# Side-chain swaps in a minibinder against CheW

The binder covered a largely nonpolar surface of CheW from Desulfurobacteriaceae, where a proline-rich loop runs beside strands bearing valine and isoleucine, with lysines around the edges. All structures and binding changes described here were computed, and none was measured in a laboratory.

Target sequence: MNEKINEEMNIVGVEDLIGEIKEKEIQVIAFRLKDELVSVPIEQVVEITNNRDITPVPKAPSYVIGVMNLRGKIVPVINLKEHLGIKDEIPEDVYTKNKIVIVETPKGEVGIIVDEIVGSIKFLEGDVLPEPIGTIGIDVKYISGVVQLEGELLIILNIESIFNQEV

Starting design, 85 residues: SNEEEKKYLELMIKMAEQVNEKYREEIIERLKEIKETPDGDKEKKIKLLKELKEYLDKANKEDPSSFLLYLIRISIAEQLKEQLQ

Predicted complex (target, then binder):
Amino acid sequence: MNEKINEEMNIVGVEDLIGEIKEKEIQVIAFRLKDELVSVPIEQVVEITNNRDITPVPKAPSYVIGVMNLRGKIVPVINLKEHLGIKDEIPEDVYTKNKIVIVETPKGEVGIIVDEIVGSIKFLEGDVLPEPIGTIGIDVKYISGVVQLEGELLIILNIESIFNQEV
Amino acid sequence: SNEEEKKYLELMIKMAEQVNEKYREEIIERLKEIKETPDGDKEKKIKLLKELKEYLDKANKEDPSSFLLYLIRISIAEQLKEQLQ
């Protein structure tokens, strides 16, 4: 009576139902924008690349670094830090020395200049807390949620909210 | 200079190749006509830039979700402004 028929009147199917009710696992791609650990759901990440040649677009808004040619596709590249209100300098060599996370947005594919690629992080949906106000001055509407990791906060960006406004 | 303007228009054409098919050919044809207009015919270039800006304004209003279309529109509008000065 020790195995899965341990109970005399085995409640068949109850264990299967309970076992299937598990908290959903969420996976994100994490990266640094200055000192902040931010992330995007992996389903919205198209590609990660580095050291691409970026061509400035004359008269574009200041947060637009330029465009890059990715295998024949023209992809806009932006400084998301400026868009989010994170004060930081753009390196002079950004046009040739860069780390880029390409995301799918309501505006199409867009490259984000990042300071560091951290990698894939997984957590349970139940570990996601509502966005705290004042994390770094990022508008709460741009945050889907946060996850407390050892020693720091992981911010989950709301790409749709960020890019559904005039960029 | 002529070479800088030519490179600028070539960039705009490359970007336009990636916009929605509904607007793509018309934008590219207008950009090519501007590119092929002699430098001495400033009045024609200004006319063509105005017409392209009007088309881009309409297209971007109909498709507000295209980032490339937005960038082309803004850049062309500023180019026209420079030509009028």

The binder met this surface mainly through its first and fourth helices. Each step altered the best design so far, and every swapped residue was the binder's.

## Leucine 71 to asparagine

Leu71, in helix 4, rested against target Val64 and Pro76. The asparagine variant was predicted to lose much of its affinity. No reliable bound arrangement emerged, perhaps because a polar amide gives up water and finds little to bond with among nonpolar groups.

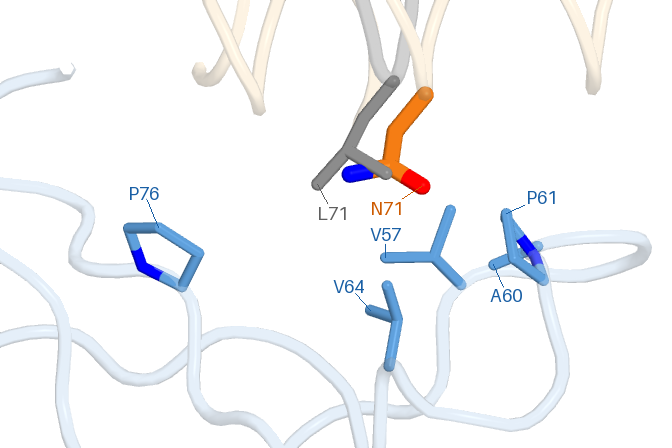
Leucine 71 to asparagine near target Val64 and Pro76, with the old side chain gray, the new one orange and target residues blue. These views use one predicted model apiece and draw its polar contacts as dashes; a bond that most other predictions lack is treated as absent in the text.

## Leucine 71 to arginine

Arginine next replaced the same leucine beside target Val64 and Pro76. The modelling suggested that this variant may well bind far less tightly. Its placement was again uncertain; a long, charged side chain presumably suited this greasy patch poorly.

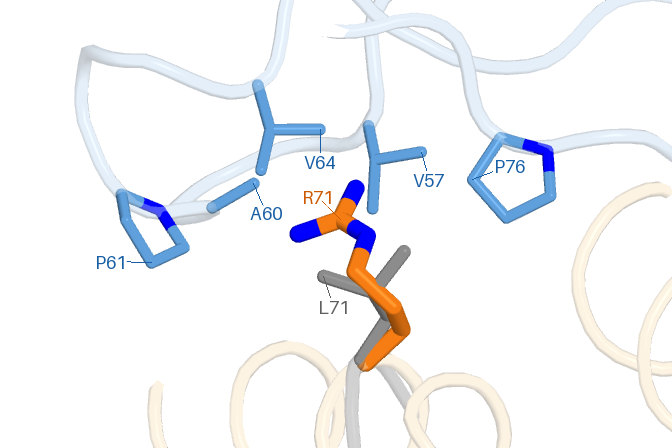
Leucine 71 to arginine, overlaid on the earlier design's pose, near target Val64 and Pro76.

## Methionine 15 to leucine and phenylalanine 67 to isoleucine

Met15, in helix 1, touched target Val57, while Phe67, in helix 4, lay against target Tyr63, Pro76, Ile78 and Val110. Together the swaps probably impaired binding severely, according to the prediction. The complex could not be modelled with confidence. Losing the broad aromatic ring was a plausible cause, but neither swap was tested alone.

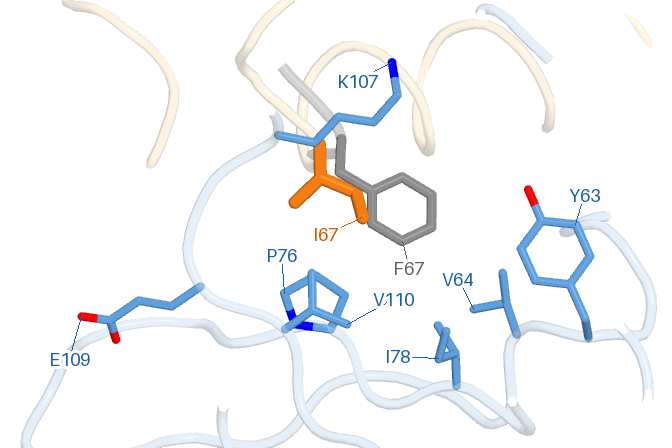
Phenylalanine 67 to isoleucine among target Tyr63, Pro76, Ile78 and Val110.

## Methionine 15 to phenylalanine and glutamate 78 to aspartate

Met15 contacted target Val57, and Glu78, in helix 4, lay along target Lys59. A large loss of affinity was computed for this pair. Phe15 reached target Val57, Val67 and Ile74, whereas the shorter Asp78 only grazed Lys59. Binder Leu11 and Leu68 lost packing, and binder Ser75 lost its hydrogen bond, so the ring may have wedged the surfaces apart, although aspartate could have contributed.

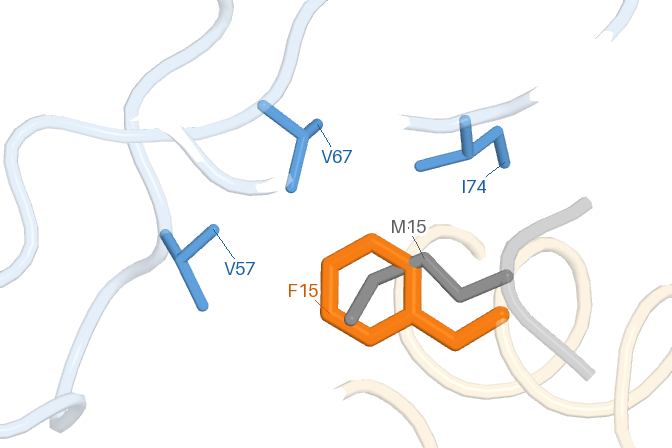
Methionine 15 to phenylalanine beside target Val57, Val67 and Ile74.

## Glutamate 78 to tyrosine

This step changed only Glu78, the neighbor of target Lys59. Taken alone, tyrosine was expected to bind less tightly than the best design so far. It still touched the lysine, but binder Met15 and Leu71 lost packing, and binder Gln18 lost its hydrogen bond to the backbone of target Gly72. The bulky ring may have shifted the binder.

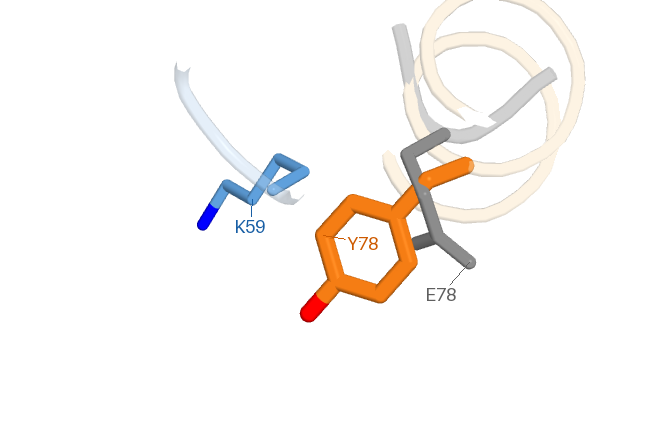
Glutamate 78 to tyrosine beside target Lys59.

## Glutamate 78 to lysine

Lysine reversed the charge of Glu78 next to target Lys59. The swap probably made little difference to predicted binding, and it was not kept. Lys78 packed against the target lysine and hydrogen-bonded to its backbone, while binder Met15 gained contact with target Val67. A long, flexible chain seemed to matter more here than charge.

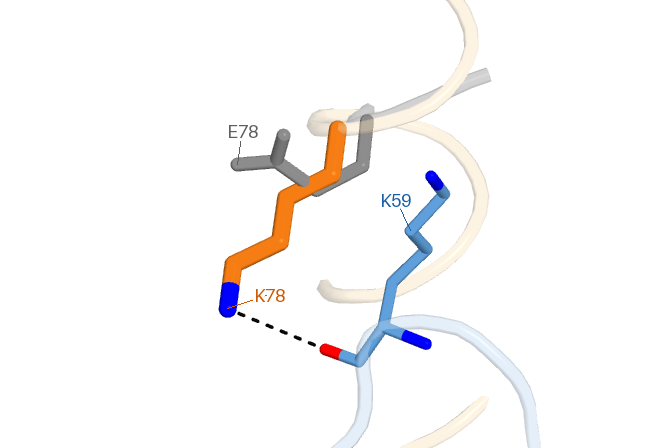
Glutamate 78 to lysine beside target Lys59.

## Tyrosine 8 to arginine and tyrosine 70 to asparagine

Tyr8, in helix 1, lay on target Pro58, and Tyr70, in helix 4, on target Pro61. The variant was predicted to lose affinity sharply. Arg8 retained its proline contact, but Asn70 touched target Val167 instead; binder Met15 left target Val57, and the bond from binder Gln18 to target Gly72 disappeared. Rings stack well on proline, though the loss could not be assigned to either swap.

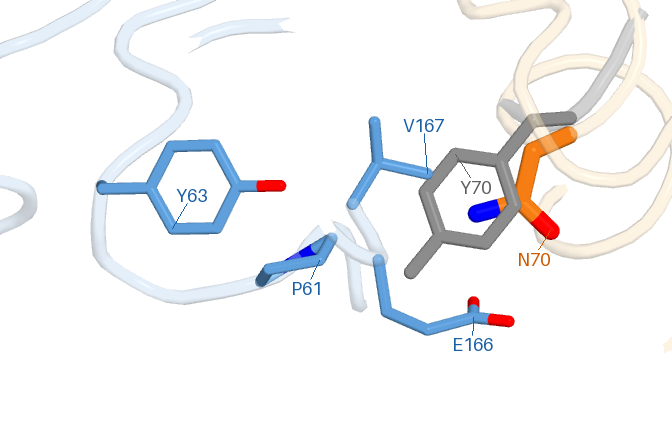
Tyrosine 70 to asparagine near target Pro61 and Val167.

## Proline 64 to isoleucine and leucine 68 to tryptophan

Pro64, in a binder loop, made a backbone hydrogen bond to target Lys107. Leu68, in helix 4, touched target Ile74 and Pro76. The double variant was modelled as binding less tightly. Ile64 exchanged the bond for contact with target Glu166, and Trp68 spread across target Val67, Ile74, Val75 and Pro76. Binder Gln18 lost its bond to target Gly72, and binder Phe67 left target Val110, suggesting that new packing displaced old.

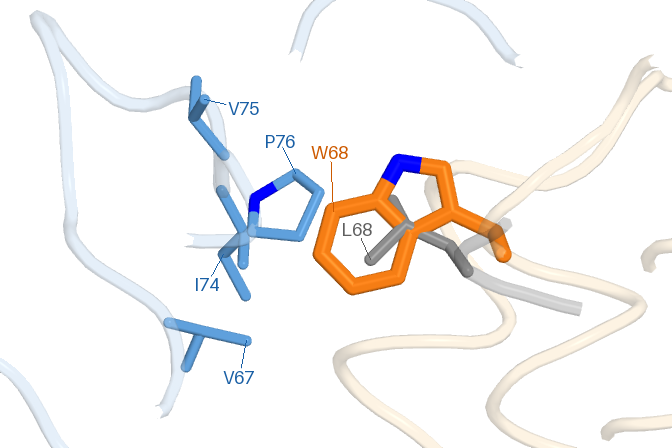
Leucine 68 to tryptophan against target Val67, Ile74, Val75 and Pro76.

## Methionine 15 to isoleucine

Met15, the partner of target Val57, was now changed by itself. Isoleucine probably improved binding, as predicted, and the variant became the best design so far. Ile15 only brushed target Val57, Val67 and Ile74, so added packing did not explain the gain. A compact, branched side chain may have let neighboring residues settle better.

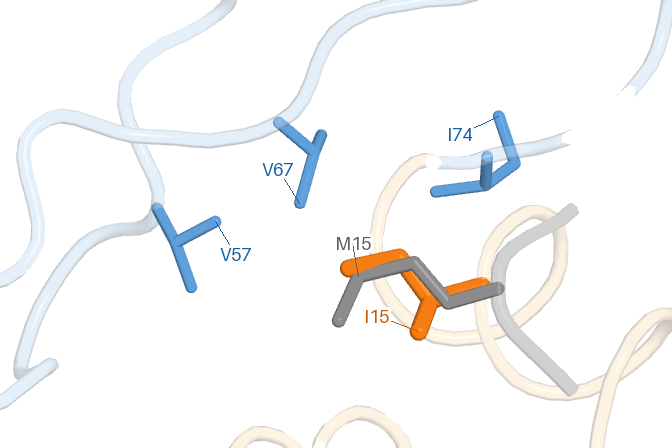
Methionine 15 to isoleucine near target Val57, Val67 and Ile74.

## Proline 64 to tyrosine and phenylalanine 67 to tryptophan

In the Ile15 design, Pro64 and Phe67 both formed backbone hydrogen bonds with target Lys107, and Phe67 also packed against target Tyr63, Val64, Pro76 and Lys107. Predicted affinity fell steeply with these swaps. Both backbone bonds survived, but Trp67 left target Tyr63 and Val64, reaching Gly108, Val110 and Phe163 and hydrogen-bonding to Thr105. Either the displaced ring or the loss of proline's rigidity could have been responsible.

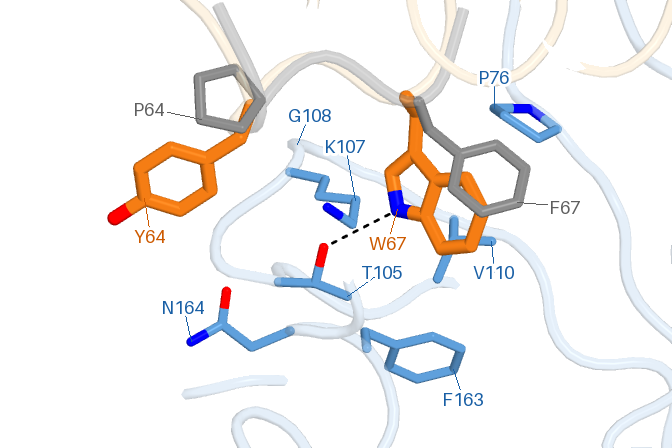
Proline 64 to tyrosine and phenylalanine 67 to tryptophan near target Pro76, Thr105, Lys107 and Phe163.

## Leucine 11 to isoleucine and glutamate 78 to tyrosine

Leu11, in helix 1, touched target Thr55 and Val57, and Glu78 still lay along target Lys59. The calculation indicated that this variant may well bind much less tightly. Ile11 kept only Thr55, Tyr78 stayed on Lys59, and binder Gln18 lost its bonds to the backbone of target Gly72 and Ile74. Tyrosine had already been unfavorable alone, leaving isoleucine's share unclear.

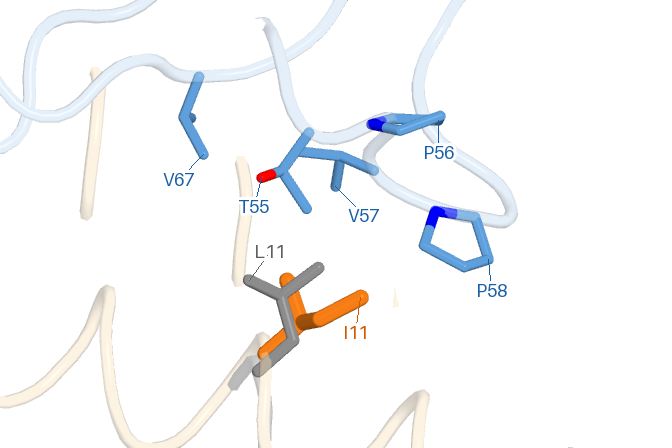
Leucine 11 to isoleucine near target Thr55 and Val57.

## Isoleucine 74 to valine and glutamine 79 to histidine

In binder helix 4, Ile74 rested on target Pro61, and Gln79 scarcely reached target Lys59. The pair probably improved binding in the model, and both swaps were carried forward with Ile15. Val74 kept the proline contact, while His79 and binder Tyr8 now packed against Lys59. Closer enclosure of that lysine may have helped, although the swaps were never separated.

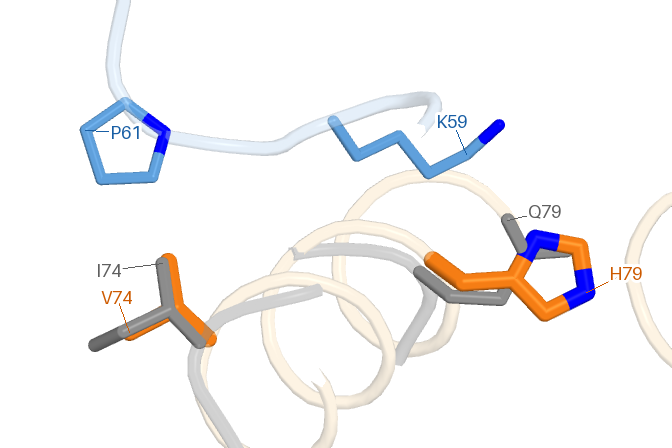
Isoleucine 74 to valine and glutamine 79 to histidine beside target Pro61 and Lys59.

## Leucine 71 to histidine

Leu71 contacted target Val64 in the updated design. The histidine variant was expected to suffer a large drop in affinity. It yielded no dependable pose, consistent with a site that disfavored polar side chains.

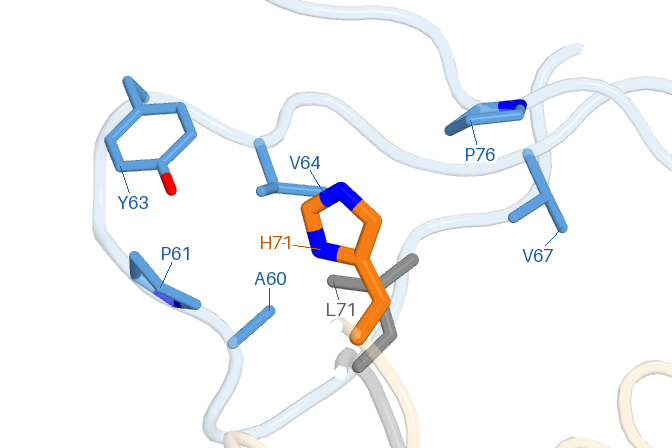
Leucine 71 to histidine near target Val64 and Pro76.

## Tyrosine 70 to leucine

Tyr70 still lay on target Pro61. Taken alone, leucine was predicted to bind about as tightly as the best design so far, which was retained. Leu70 touched target Val167 instead, suggesting that the ring on Pro61 was dispensable, at least with a nonpolar replacement.

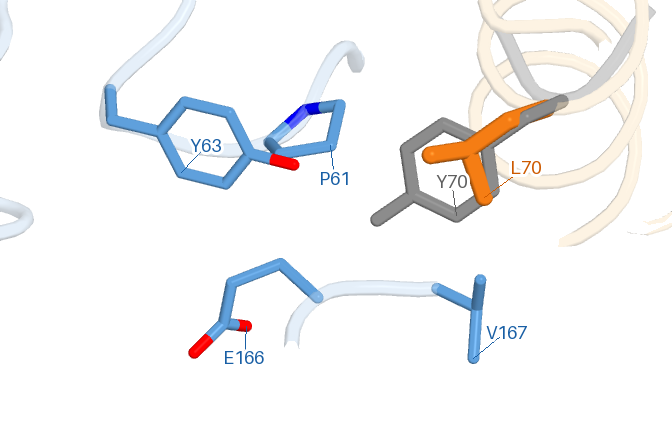
Tyrosine 70 to leucine near target Pro61 and Val167.

## Glutamate 82 to arginine

Glu82, in helix 4, packed against target Lys59 and formed a salt bridge with it. Arginine probably impaired binding, the prediction indicated. Arg82 remained against the lysine, placing like charges together, and binder Tyr8 lost its Lys59 contact. Repulsion in place of attraction was the likely cause.

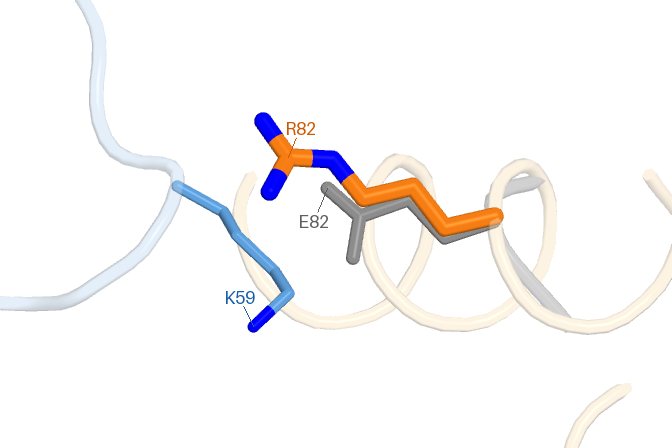
Glutamate 82 to arginine beside target Lys59.

## Leucine 68 to phenylalanine

Leu68 touched target Pro76 at this stage. The phenylalanine variant was computed to lose a great deal of affinity. Phe68 added contact with target Ile74, and binder Ile15 packed on target Val57, but binder Gln18 lost its packing on target Lys73 and its bonds to Gly72 and Ile74. As with tryptophan, a larger side chain seemed to dislodge the glutamine.

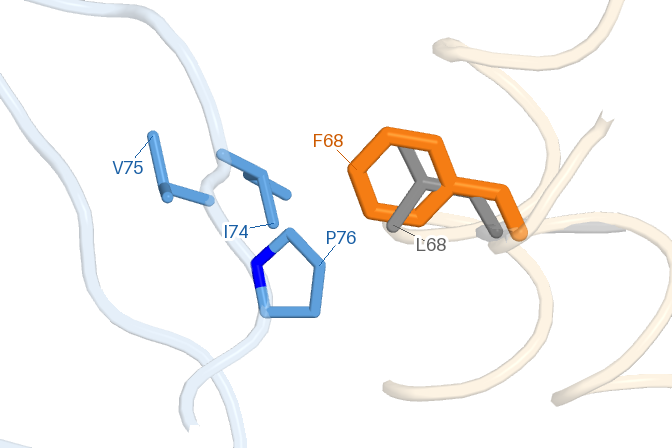
Leucine 68 to phenylalanine against target Ile74 and Pro76.

## Leucine 71 to threonine

Threonine replaced Leu71 opposite target Val64. This variant, as modelled, may well bind far less tightly. Thr71 left Val64 and, along with binder Ile15, packed against target Val57. Like the other replacements here, it was more polar than leucine, and it was probably too short as well.

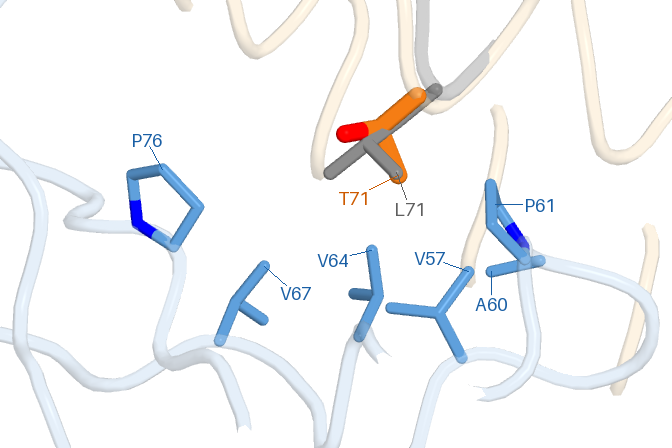
Leucine 71 to threonine near target Val57 and Val64.

## Serine 75 to aspartate

Ser75, in helix 4, hydrogen-bonded to the backbone of target Pro58 and touched Lys59. Aspartate probably weakened binding, by the computed comparison. Asp75 packed against target Val57 and Lys59 and bonded instead to the backbone of Lys59 and Ala60, while binder Leu68 gained target Ile74. Serine's hydroxyl can donate a hydrogen bond to a carbonyl, which a carboxylate cannot, and burying the charge may also have been costly.

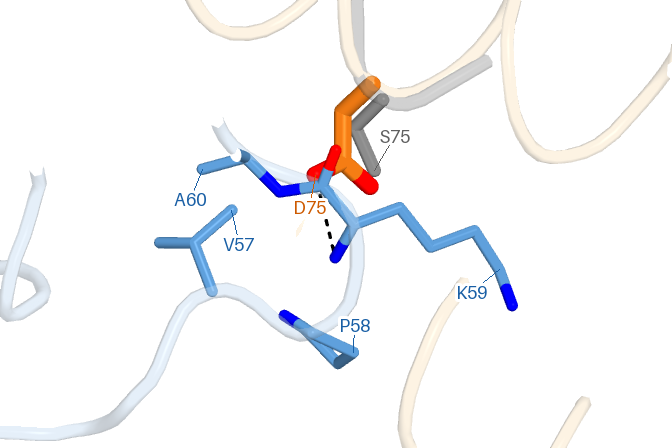
Serine 75 to aspartate beside target Val57, Pro58, Lys59 and Ala60.

## The final design and the target's preferences

The best design overall combined methionine 15 to isoleucine, isoleucine 74 to valine and glutamine 79 to histidine. It was predicted to bind far better than the starting design, with a confidently modelled interface.

Final design: SNEEEKKYLELMIKIAEQVNEKYREEIIERLKEIKETPDGDKEKKIKLLKELKEYLDKANKEDPSSFLLYLIRVSIAEHLKEQLQ

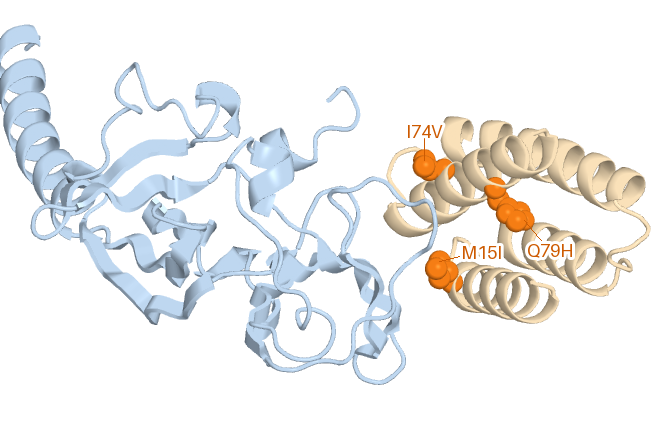
The final complex, with the target pale blue, the binder pale orange and side chains that differ from the start as orange spheres.

The predictions favored a nonpolar center of closely fitted side chains: binder Leu71 on target Val64, binder Leu68 on target Pro76, and binder Phe67 among target Tyr63, Val64 and Pro76, although Phe67 was only changed alongside other swaps. Isoleucine was preferred to methionine at binder position 15, while position 70 accepted tyrosine or leucine.

Around this center, they favored keeping the hydrogen bonds from binder Gln18 to the backbone of target Gly72 and Ile74, and from binder Ser75 to that of target Pro58. Target Lys59 was best served by an acidic residue at binder position 82 and a long, flexible one of either charge at 78, with His79 and Val74 favored as a pair. The features to avoid were polar side chains at binder position 71, aromatic bulk at 68 or 78, aspartate at 75, positive charge at 82, and extra packing gained at the expense of the glutamine's hydrogen bonds.